Replacements in a minibinder against a NinB family protein

The target is a NinB family protein from Hyphomicrobiales, possibly a single domain of it.

Target sequence: MSDRFVDTEQARQMLILFIQAQKLPFTATLAPGKHRTTAQNRLQRKWMTEIAEQMPDEKAEYWRGYCKLRFGVPMLRAENEEFRAKYDAVVKPLSYEQKIAIMSEPLDLPVTRIMTTKQKTAYLDEIFRHFSEQGVILTIPDDPSLIGQPERRKVA

Starting binder sequence: QFSFEEIKKDLKIFLKLWKKLKKNGGFFGPFSEKVEKEFKEYLKEFSKKKGKPPSKKDLKKFRKLLFKFLLLLKIEFEDYFLEKPEA

Predicted starting complex, target first:
């Protein structure tokens, strides 16, 4: 059972479709509240915005799907046999554009949610390196452990 | 980004995946049956438009159908992978 945070009309419509697609029987609970996020998830979201501002050909959500597909999937396929088996059966046959679509909102295939903290750290490090090499300036986090860099830049 | 040939290719991919998932005990229910029916009807309707380029209405209908199929694939992925100890 997964939690779904509904704070927009788009999210509401996604919830309705998700309920319609679920196998019966199921139990559902609605509760008021705010979405809980990790520092690593917030950092990734910040970076996707920064990437989209500096590479405006695509929106931030495209870049988030791109990163999940390019950096998340290969790591999980190598380190998690169950993920590899299910991904290869269900997602791998799709076209690139379909893979991007399923990785991005509103579908948002779970990739980073499946990662351990160590895997998320390595994933974020790959993103930082990849886009920095392309000249994109990404905000360096106050907590360097978020990206696997134990040494923080003092001037950042 | 959608041409007549690309739509046909995508529909074949979808039906092949669908058939494989059904054979392996994949997701079934009224929503999935409705989506399958819509795929078959769209393919039949699309075949009648031989020699014509897709209209804006055809492309919008295809995008909605693609989205529903991708949603089913996501749910199938989650059912197999995320249901275990933390569910």
């Amino acid at each position: 059972m997964s939690d779904r945070f509904v704070d927009t009309e788009q999210a509401r419509q996604m919830l309705i479709l998700f309920i319609q697609a679920q196998k019966l029987p199921f139990t559902a609970t609605l509760a008021p509240g705010k979405h809980r996020t990790t520092a690593q998830n917030r950092l990734q979201r910040k970076w996707m915005t920064e990437i989209a501002e500096q590479m405006p050909d695509e929106k931030a959500e495209y870049w988030r799907g791109y990163c999940k597909l390019r950096f998340g999937v290969p790591m999980l396929r190598a380190e998690n046999e169950e993920f590899r088996a299910k991904y290869d059966a269900v997602v791998k046959p799709l076209s690139y554009e379909q893979k991007i679509a399923i990785m991005s909102e509103p579908l948002d295939l779970p990739v980073t949610r499946i990662m351990t903290t160590k895997q998320k750290t390595a994933y974020l490090d790959e993103i930082f390196r990849h886009f920095s090499e392309q000249g994109v300036i990404l905000t360096i986090p106050d907590d360097p452990s978020l990206i696997g860099q134990p040494e923080r830049r003092k001037v950042a | 980004q959608f041409s007549f040939e690309e739509i046909k290719k995508d529909l074949k991919i979808f039906l092949k995946l669908w058939k494989k998932l059904k054979k392996n005990g994949g997701f079934f229910g009224p929503f999935s049956e409705k989506v399958e029916k819509e795929f078959k009807e769209y393919l039949k309707e699309f075949s009648k438009k031989k020699g014509k380029p897709p209209s804006k209405k055809d492309l919008k209908k295809f995008r909605k159908l693609l989205f529903k199929f991708l949603l089913l694939l996501k749910i199938e992925f989650e059912d197999y992978f995320l249901e275990k100890p933390e569910a």

Every structure and binding outcome here is predicted by computation, and none is measured.

1. Problem: With the starting binder as the baseline, what does F67->Y in its third helix do? Solution: Predicted affinity falls. The phenylalanine rests against the target's M14, L17, P106 and L107, whereas tyrosine keeps only the last two. Binder F31 picks up target L17, but this does not compensate. The added hydroxyl probably suits this nonpolar patch poorly.

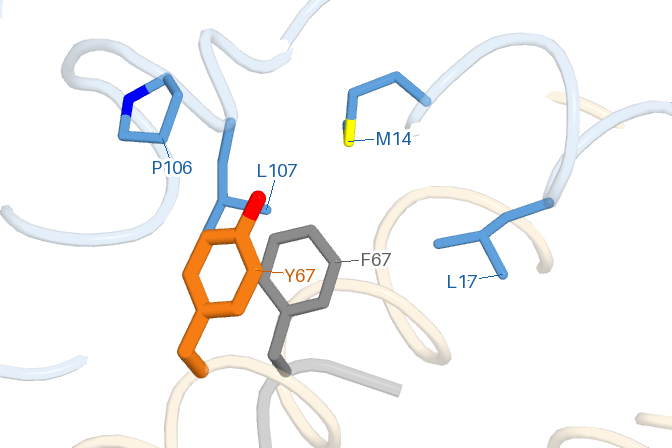
F67->Y beside target M14, L17, P106 and L107, with the old side chain gray, the new one orange and target residues blue. The close-ups each come from a single predicted structure, whose polar contacts are dashed; some don't hold up in repeat predictions, and the text doesn't count them.

2. Problem: How does the binder fare with L73->Y, also in the third helix? Solution: The result is a large predicted loss. Leucine lies against the target's V90 and L94, and with tyrosine no reliable bound arrangement emerges. A long, rigid ring with a polar tip may not fit between these hydrophobic surfaces.

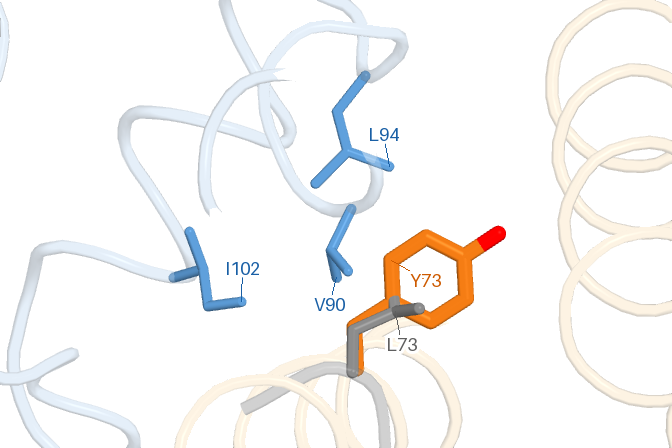
L73->Y with target V90, L94 and I102.

3. Problem: What follows from L82->N, at the end of the binder's third helix? Solution: Predicted affinity is about the same, and the baseline stays. Leucine only grazes target R113, and asparagine only grazes target M1. Elsewhere, binder K74 gains contact with target I102, and binder E76 forms a salt bridge with target K23. In this baseline, the leucine seems to have little contact to lose.

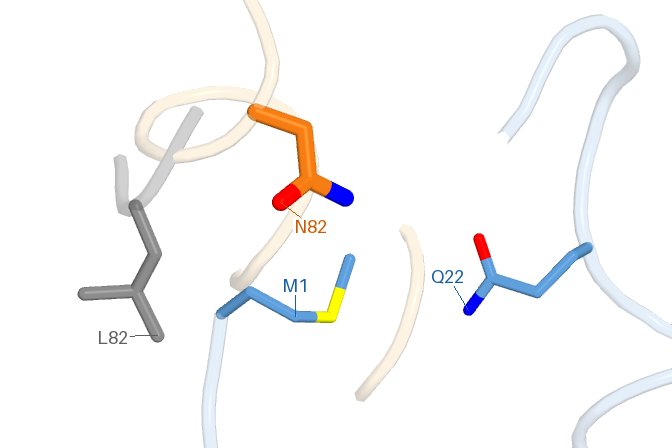
L82->N with target M1 and Q22, the old binder overlaid on the new pose.

4. Problem: What is the effect of Y80->P in the binder's third helix? Solution: Predicted affinity hardly changes. Tyrosine leans on target K86, while proline just brushes target E82 and K86. The binder shifts, losing contacts from D10 and F14 to target Q98 and from F67 to target P106. In exchange, binder I13 reaches target Q98, and binder F14 reaches target P106 and L107. The new contacts may offset the old, and the replacement is not kept.

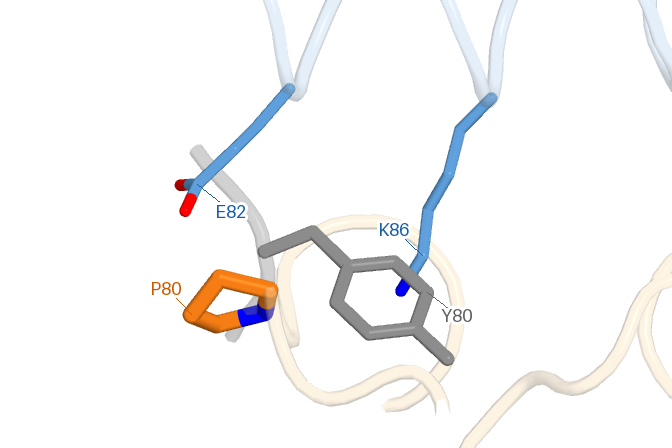
Y80->P with target E82 and K86.

5. Problem: Does F27->M, in a binder loop, alter the prediction? Solution: There is no appreciable predicted gain or loss. Phenylalanine has no lasting contact with the target, and methionine merely skims target K23. Exchanging hydrophobic side chains at the fringe of the interface appears to matter little.

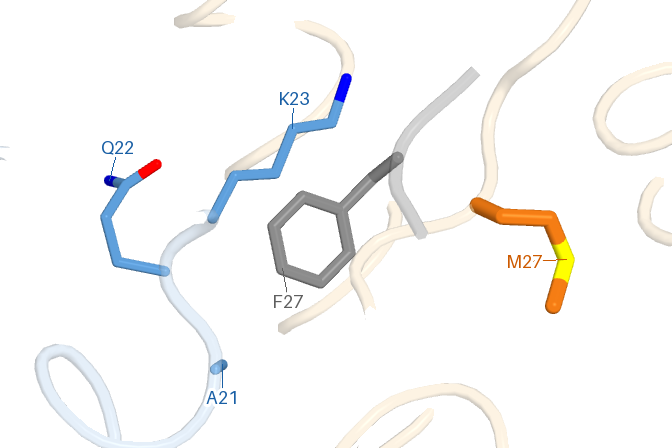
F27->M with target A21, Q22 and K23.

6. Problem: How does K8->V in the binder's first helix compare with the baseline? Solution: The two are about level in predicted affinity. Neither lysine nor valine engages the target consistently, which is probably why the positive charge can go without consequence.

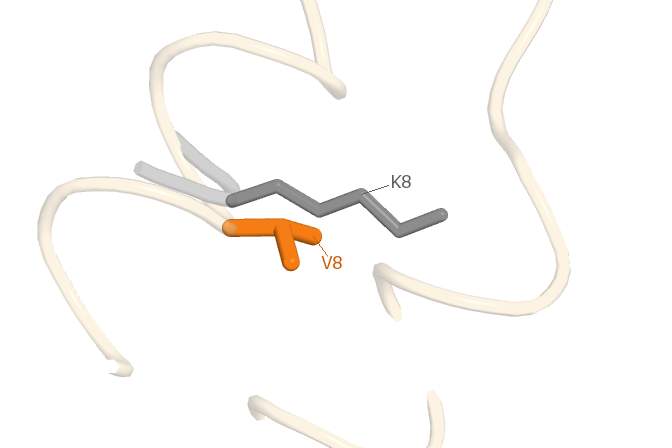
K8->V, with no target residue near enough to draw.

7. Problem: What happens with E78->K in the binder's third helix? Solution: Predicted affinity falls sharply. Glutamate forms a salt bridge with target R4 and sits against target P110, while the lysine variant cannot be placed on the target with confidence. Reversing the charge likely turns attraction to the arginine into repulsion.

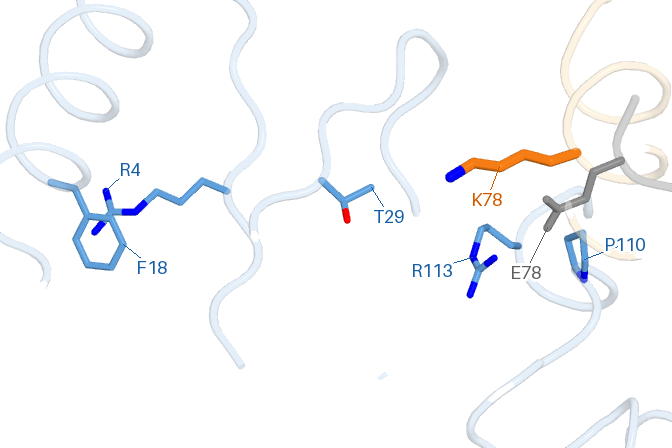
E78->K with target R4, P110 and R113.

8. Problem: What does D79->I do in the binder's third helix? Solution: It brings a predicted gain and becomes the baseline. Aspartate's salt bridge with target K23 gives way to isoleucine nestling against target A21. Binder K74 gains target I102, while binder F31 leaves target Q20 and A21 and binder F67 leaves target M14. A nonpolar contact may be worth more here than the ion pair, since water competes for exposed charges, though the surrounding changes could also contribute.

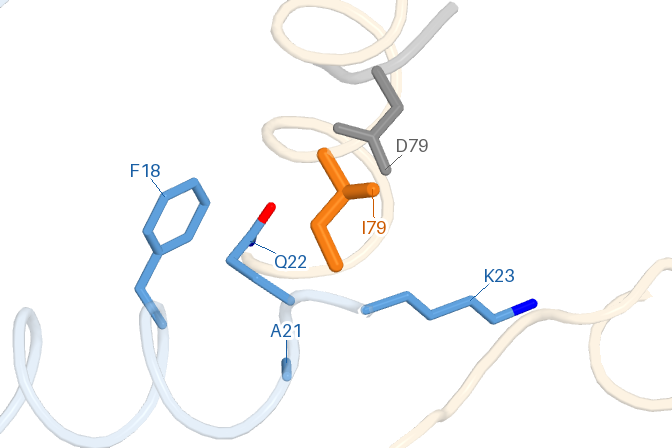
D79->I with target F18, A21, Q22 and K23.

9. Problem: With I79 in place, what comes of N24->D in the binder's first helix? Solution: A large predicted loss follows. Neither side chain has a stable target contact. Binder L21 loses its hold on target V90, and binder E76 comes to rest against target K86. These small changes do not explain so large an effect.

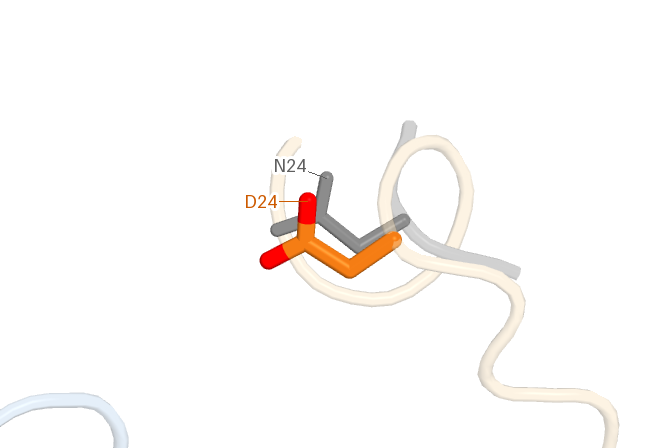
N24->D, with no target residue within drawing range.

10. Problem: How does the baseline respond to F67->A in its third helix? Solution: Predicted affinity drops steeply. The ring covers target P106 and L107, but alanine makes no lasting contact. The binder moves, so that its F14 and L66 leave target Q98 and its L17 leaves target P93. New contacts from binder I13, K16 and K20 to target Q98, L94 and V90, respectively, do not make up for this. Together with the tyrosine variant, this suggests the site needs a side chain that is both large and nonpolar.

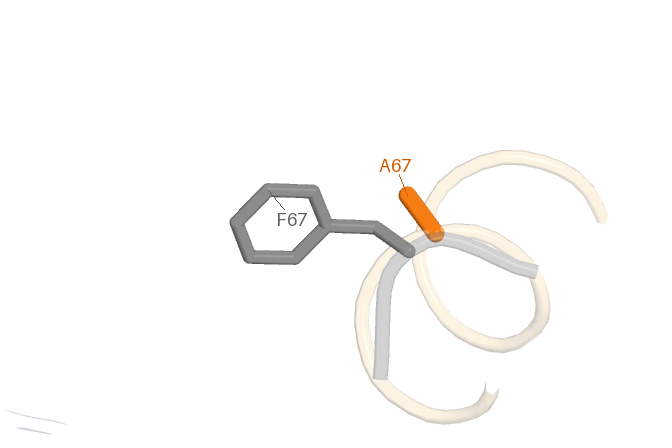
F67->A, the old binder overlaid on the new pose, with no target residue near enough to draw.

11. Problem: What is the outcome of L17->I in the binder's first helix? Solution: Predicted affinity rises, and this variant, which also carries I79, is the new baseline. Leucine touches target P93, while isoleucine keeps that contact and adds target V90. The two side chains are isomers, so the benefit probably comes from shape, with branching nearer the backbone fitting this nonpolar ridge better.

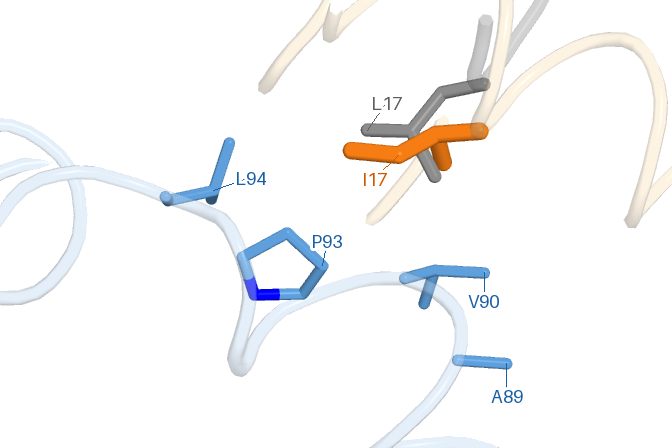
L17->I with target A89, V90, P93 and L94.

12. Problem: What does K84->S, in the binder's C-terminal tail, change? Solution: It gives a predicted loss. Neither lysine nor serine holds a steady contact with the target, so the contacts leave the result unexplained.

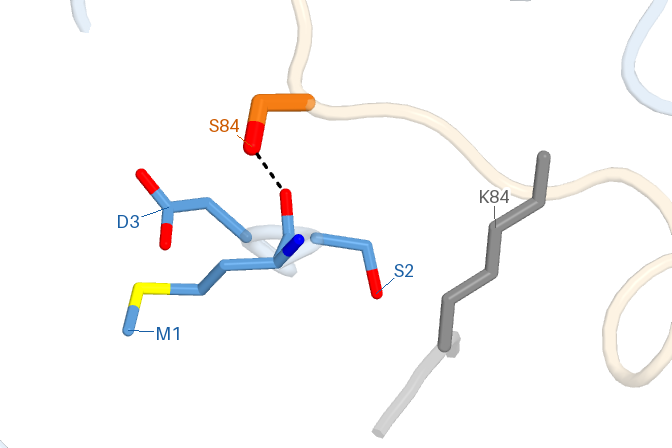
K84->S with target M1, S2 and D3, the old binder overlaid on the new pose.

13. Problem: How does E76->S in the binder's third helix turn out? Solution: The predicted loss is large. In this baseline, glutamate forms a salt bridge with target K86, which the short, neutral serine cannot replace. The pose also changes: binder D10 loses its hydrogen bond to target Q98, binder I13 moves against Q98, and binder F14 trades target L94 and Q98 for P106 and L107. The salt bridge plausibly helps hold the binder in position.

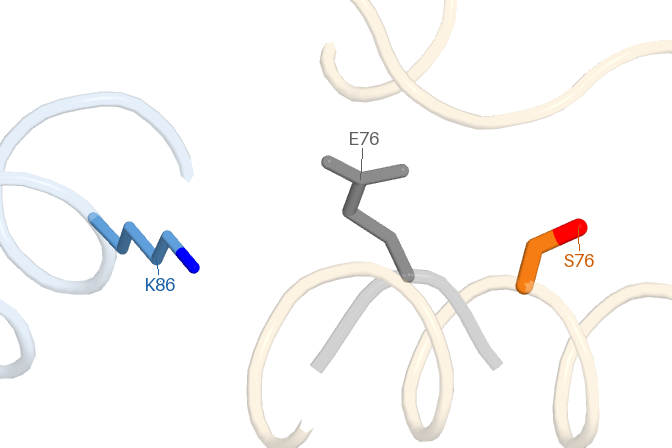
E76->S with target K86.

14. Problem: Does V35->T in the binder's second helix make a difference? Solution: Predicted affinity is essentially unchanged, and the baseline stands. Neither residue makes a persistent target contact. Threonine closely resembles valine in shape, and its hydroxyl seems to be tolerated here.

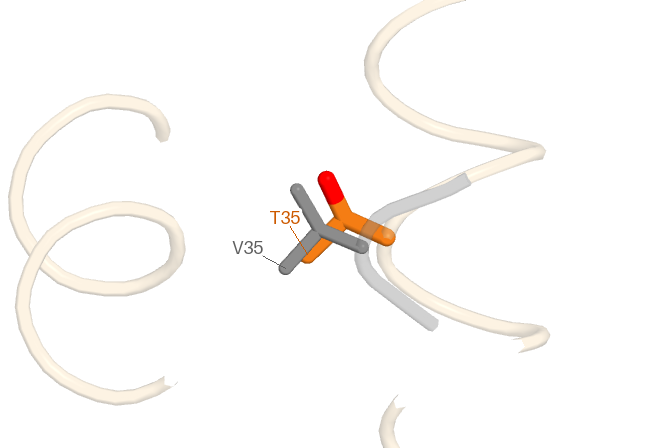
V35->T, with no target residue close enough to show.

15. Problem: What results from A87->Q at the binder's C-terminus? Solution: Predicted affinity falls. Neither side chain settles on the target, yet the binder is repositioned. Its D10 loses target Q98, its F14 exchanges target L94 and Q98 for L107, and its I13 and K16 meet target Q98 and L94, respectively. The contacts do not reveal why a terminal replacement has this effect.

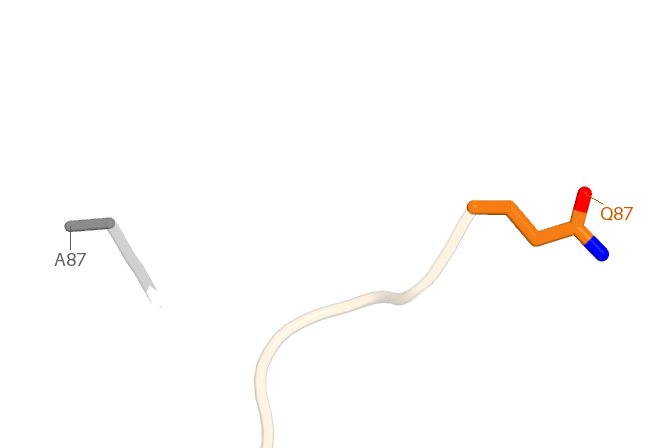
A87->Q, the old binder overlaid on the new pose, with no target residue in drawing range.

16. Problem: How does L82->Q, at the end of the binder's third helix, fare? Solution: Predicted affinity falls a long way. Leucine now sits against target P110 and R113, whereas glutamine makes only glancing contacts with these and with target M1, S2 and I114. The binder shifts, losing the D10 hydrogen bond to target Q98 and the F14 contacts with target L94 and Q98. Its F2 and F14 reach target P106, and its I13 reaches Q98. Asparagine was tolerated when L82 scarcely met the target, so a polar replacement may be costly only once the leucine is properly seated.

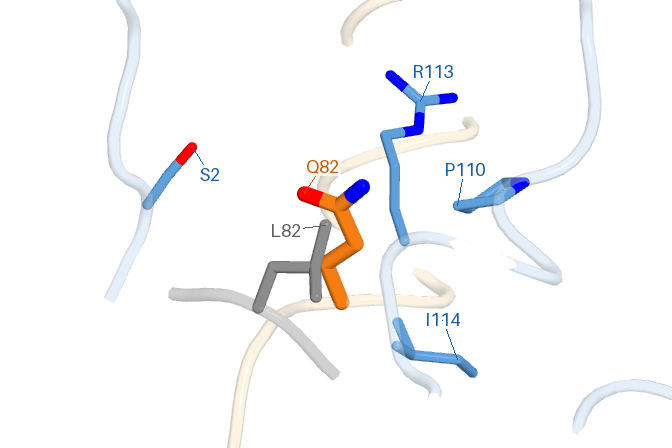
L82->Q with target S2, P110, R113 and I114.

17. Problem: What does Y80->Q in the binder's third helix do? Solution: It causes a large predicted loss. Tyrosine lies along target E82 and K86, and the glutamine variant yields no dependable pose. The ring may offer a flat surface for those long side chains that glutamine lacks. Proline was tolerated in the starting binder, however, so any need for the ring seems to depend on the baseline or on the pose adopted.

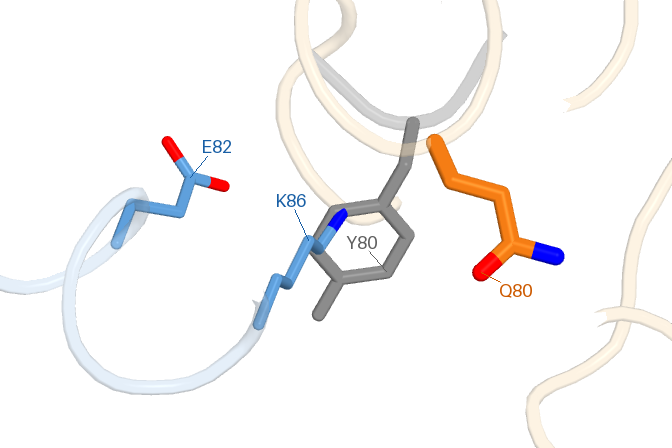
Y80->Q with target E82 and K86.

18. Problem: What is the consequence of F81->Y in the binder's third helix? Solution: Predicted affinity is much lower. Phenylalanine fits among target E82, F83, K86 and I114, while tyrosine retains only F83 and I114. Binder L82 also loses target R113, although binder L70 gains target L94. As at binder position 67, an added hydroxyl seems to disturb the fit of a well-packed ring.

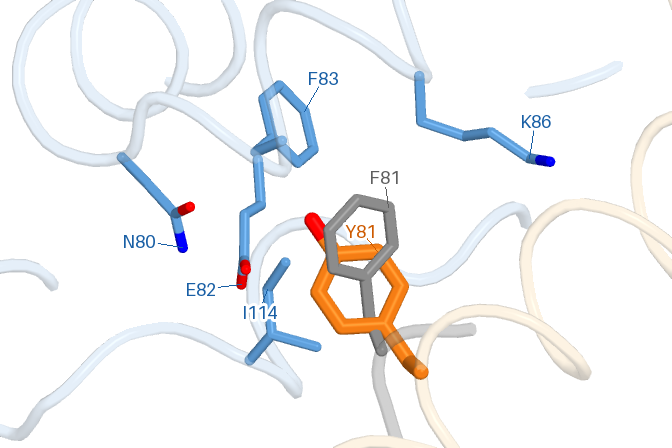
F81->Y with target N80, E82, F83, K86 and I114.

The best design overall is the baseline from variant 11, carrying L17->I + D79->I. It shows a large predicted gain over the starting binder, and its interface is modelled with confidence.

Final binder sequence: QFSFEEIKKDLKIFLKIWKKLKKNGGFFGPFSEKVEKEFKEYLKEFSKKKGKPPSKKDLKKFRKLLFKFLLLLKIEFEIYFLEKPEA

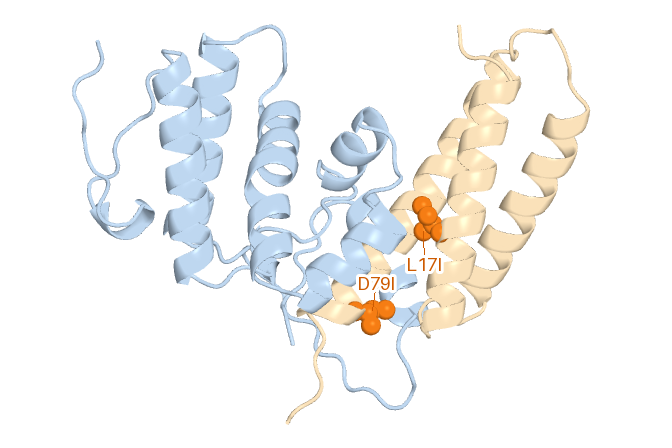
The final complex, with the target pale blue, the binder pale orange and the side chains changed from the start as orange spheres.

The predictions favor a binder that lays a largely hydrophobic face of its third helix along the target. They prefer phenylalanine at binder position 67, against target P106 and L107, and at 81, against target F83 and I114. Leucine suits binder position 73, by target V90 and I102, and position 82, by target P110 and R113, while tyrosine at 80 covers target E82 and K86. Binder L70, L71, K74 and F77 also carry the modelled interface, though none was varied.

Charge is favored where it has a close partner: binder E76 pairs with target K86, and binder E78 with target R4 and R113. At binder position 79, isoleucine is preferred to aspartate, although its contact with target A21 is not a steady feature of the final model. In the binder's first helix, isoleucine at 17 suits target V90 and P93, supported by the unvaried D10 and F14 at target Q98 and L21 at target V90.

The predictions argue against tyrosine at binder positions 67, 73 and 81, alanine at 67, glutamine at 80 or 82, and removing or reversing the negative charge at 76 or 78. Binder positions 8, 27 and 35 tolerate the replacements tried, but lacking a target contact does not make a position free to change, as the predicted losses at 24, 84 and 87 show.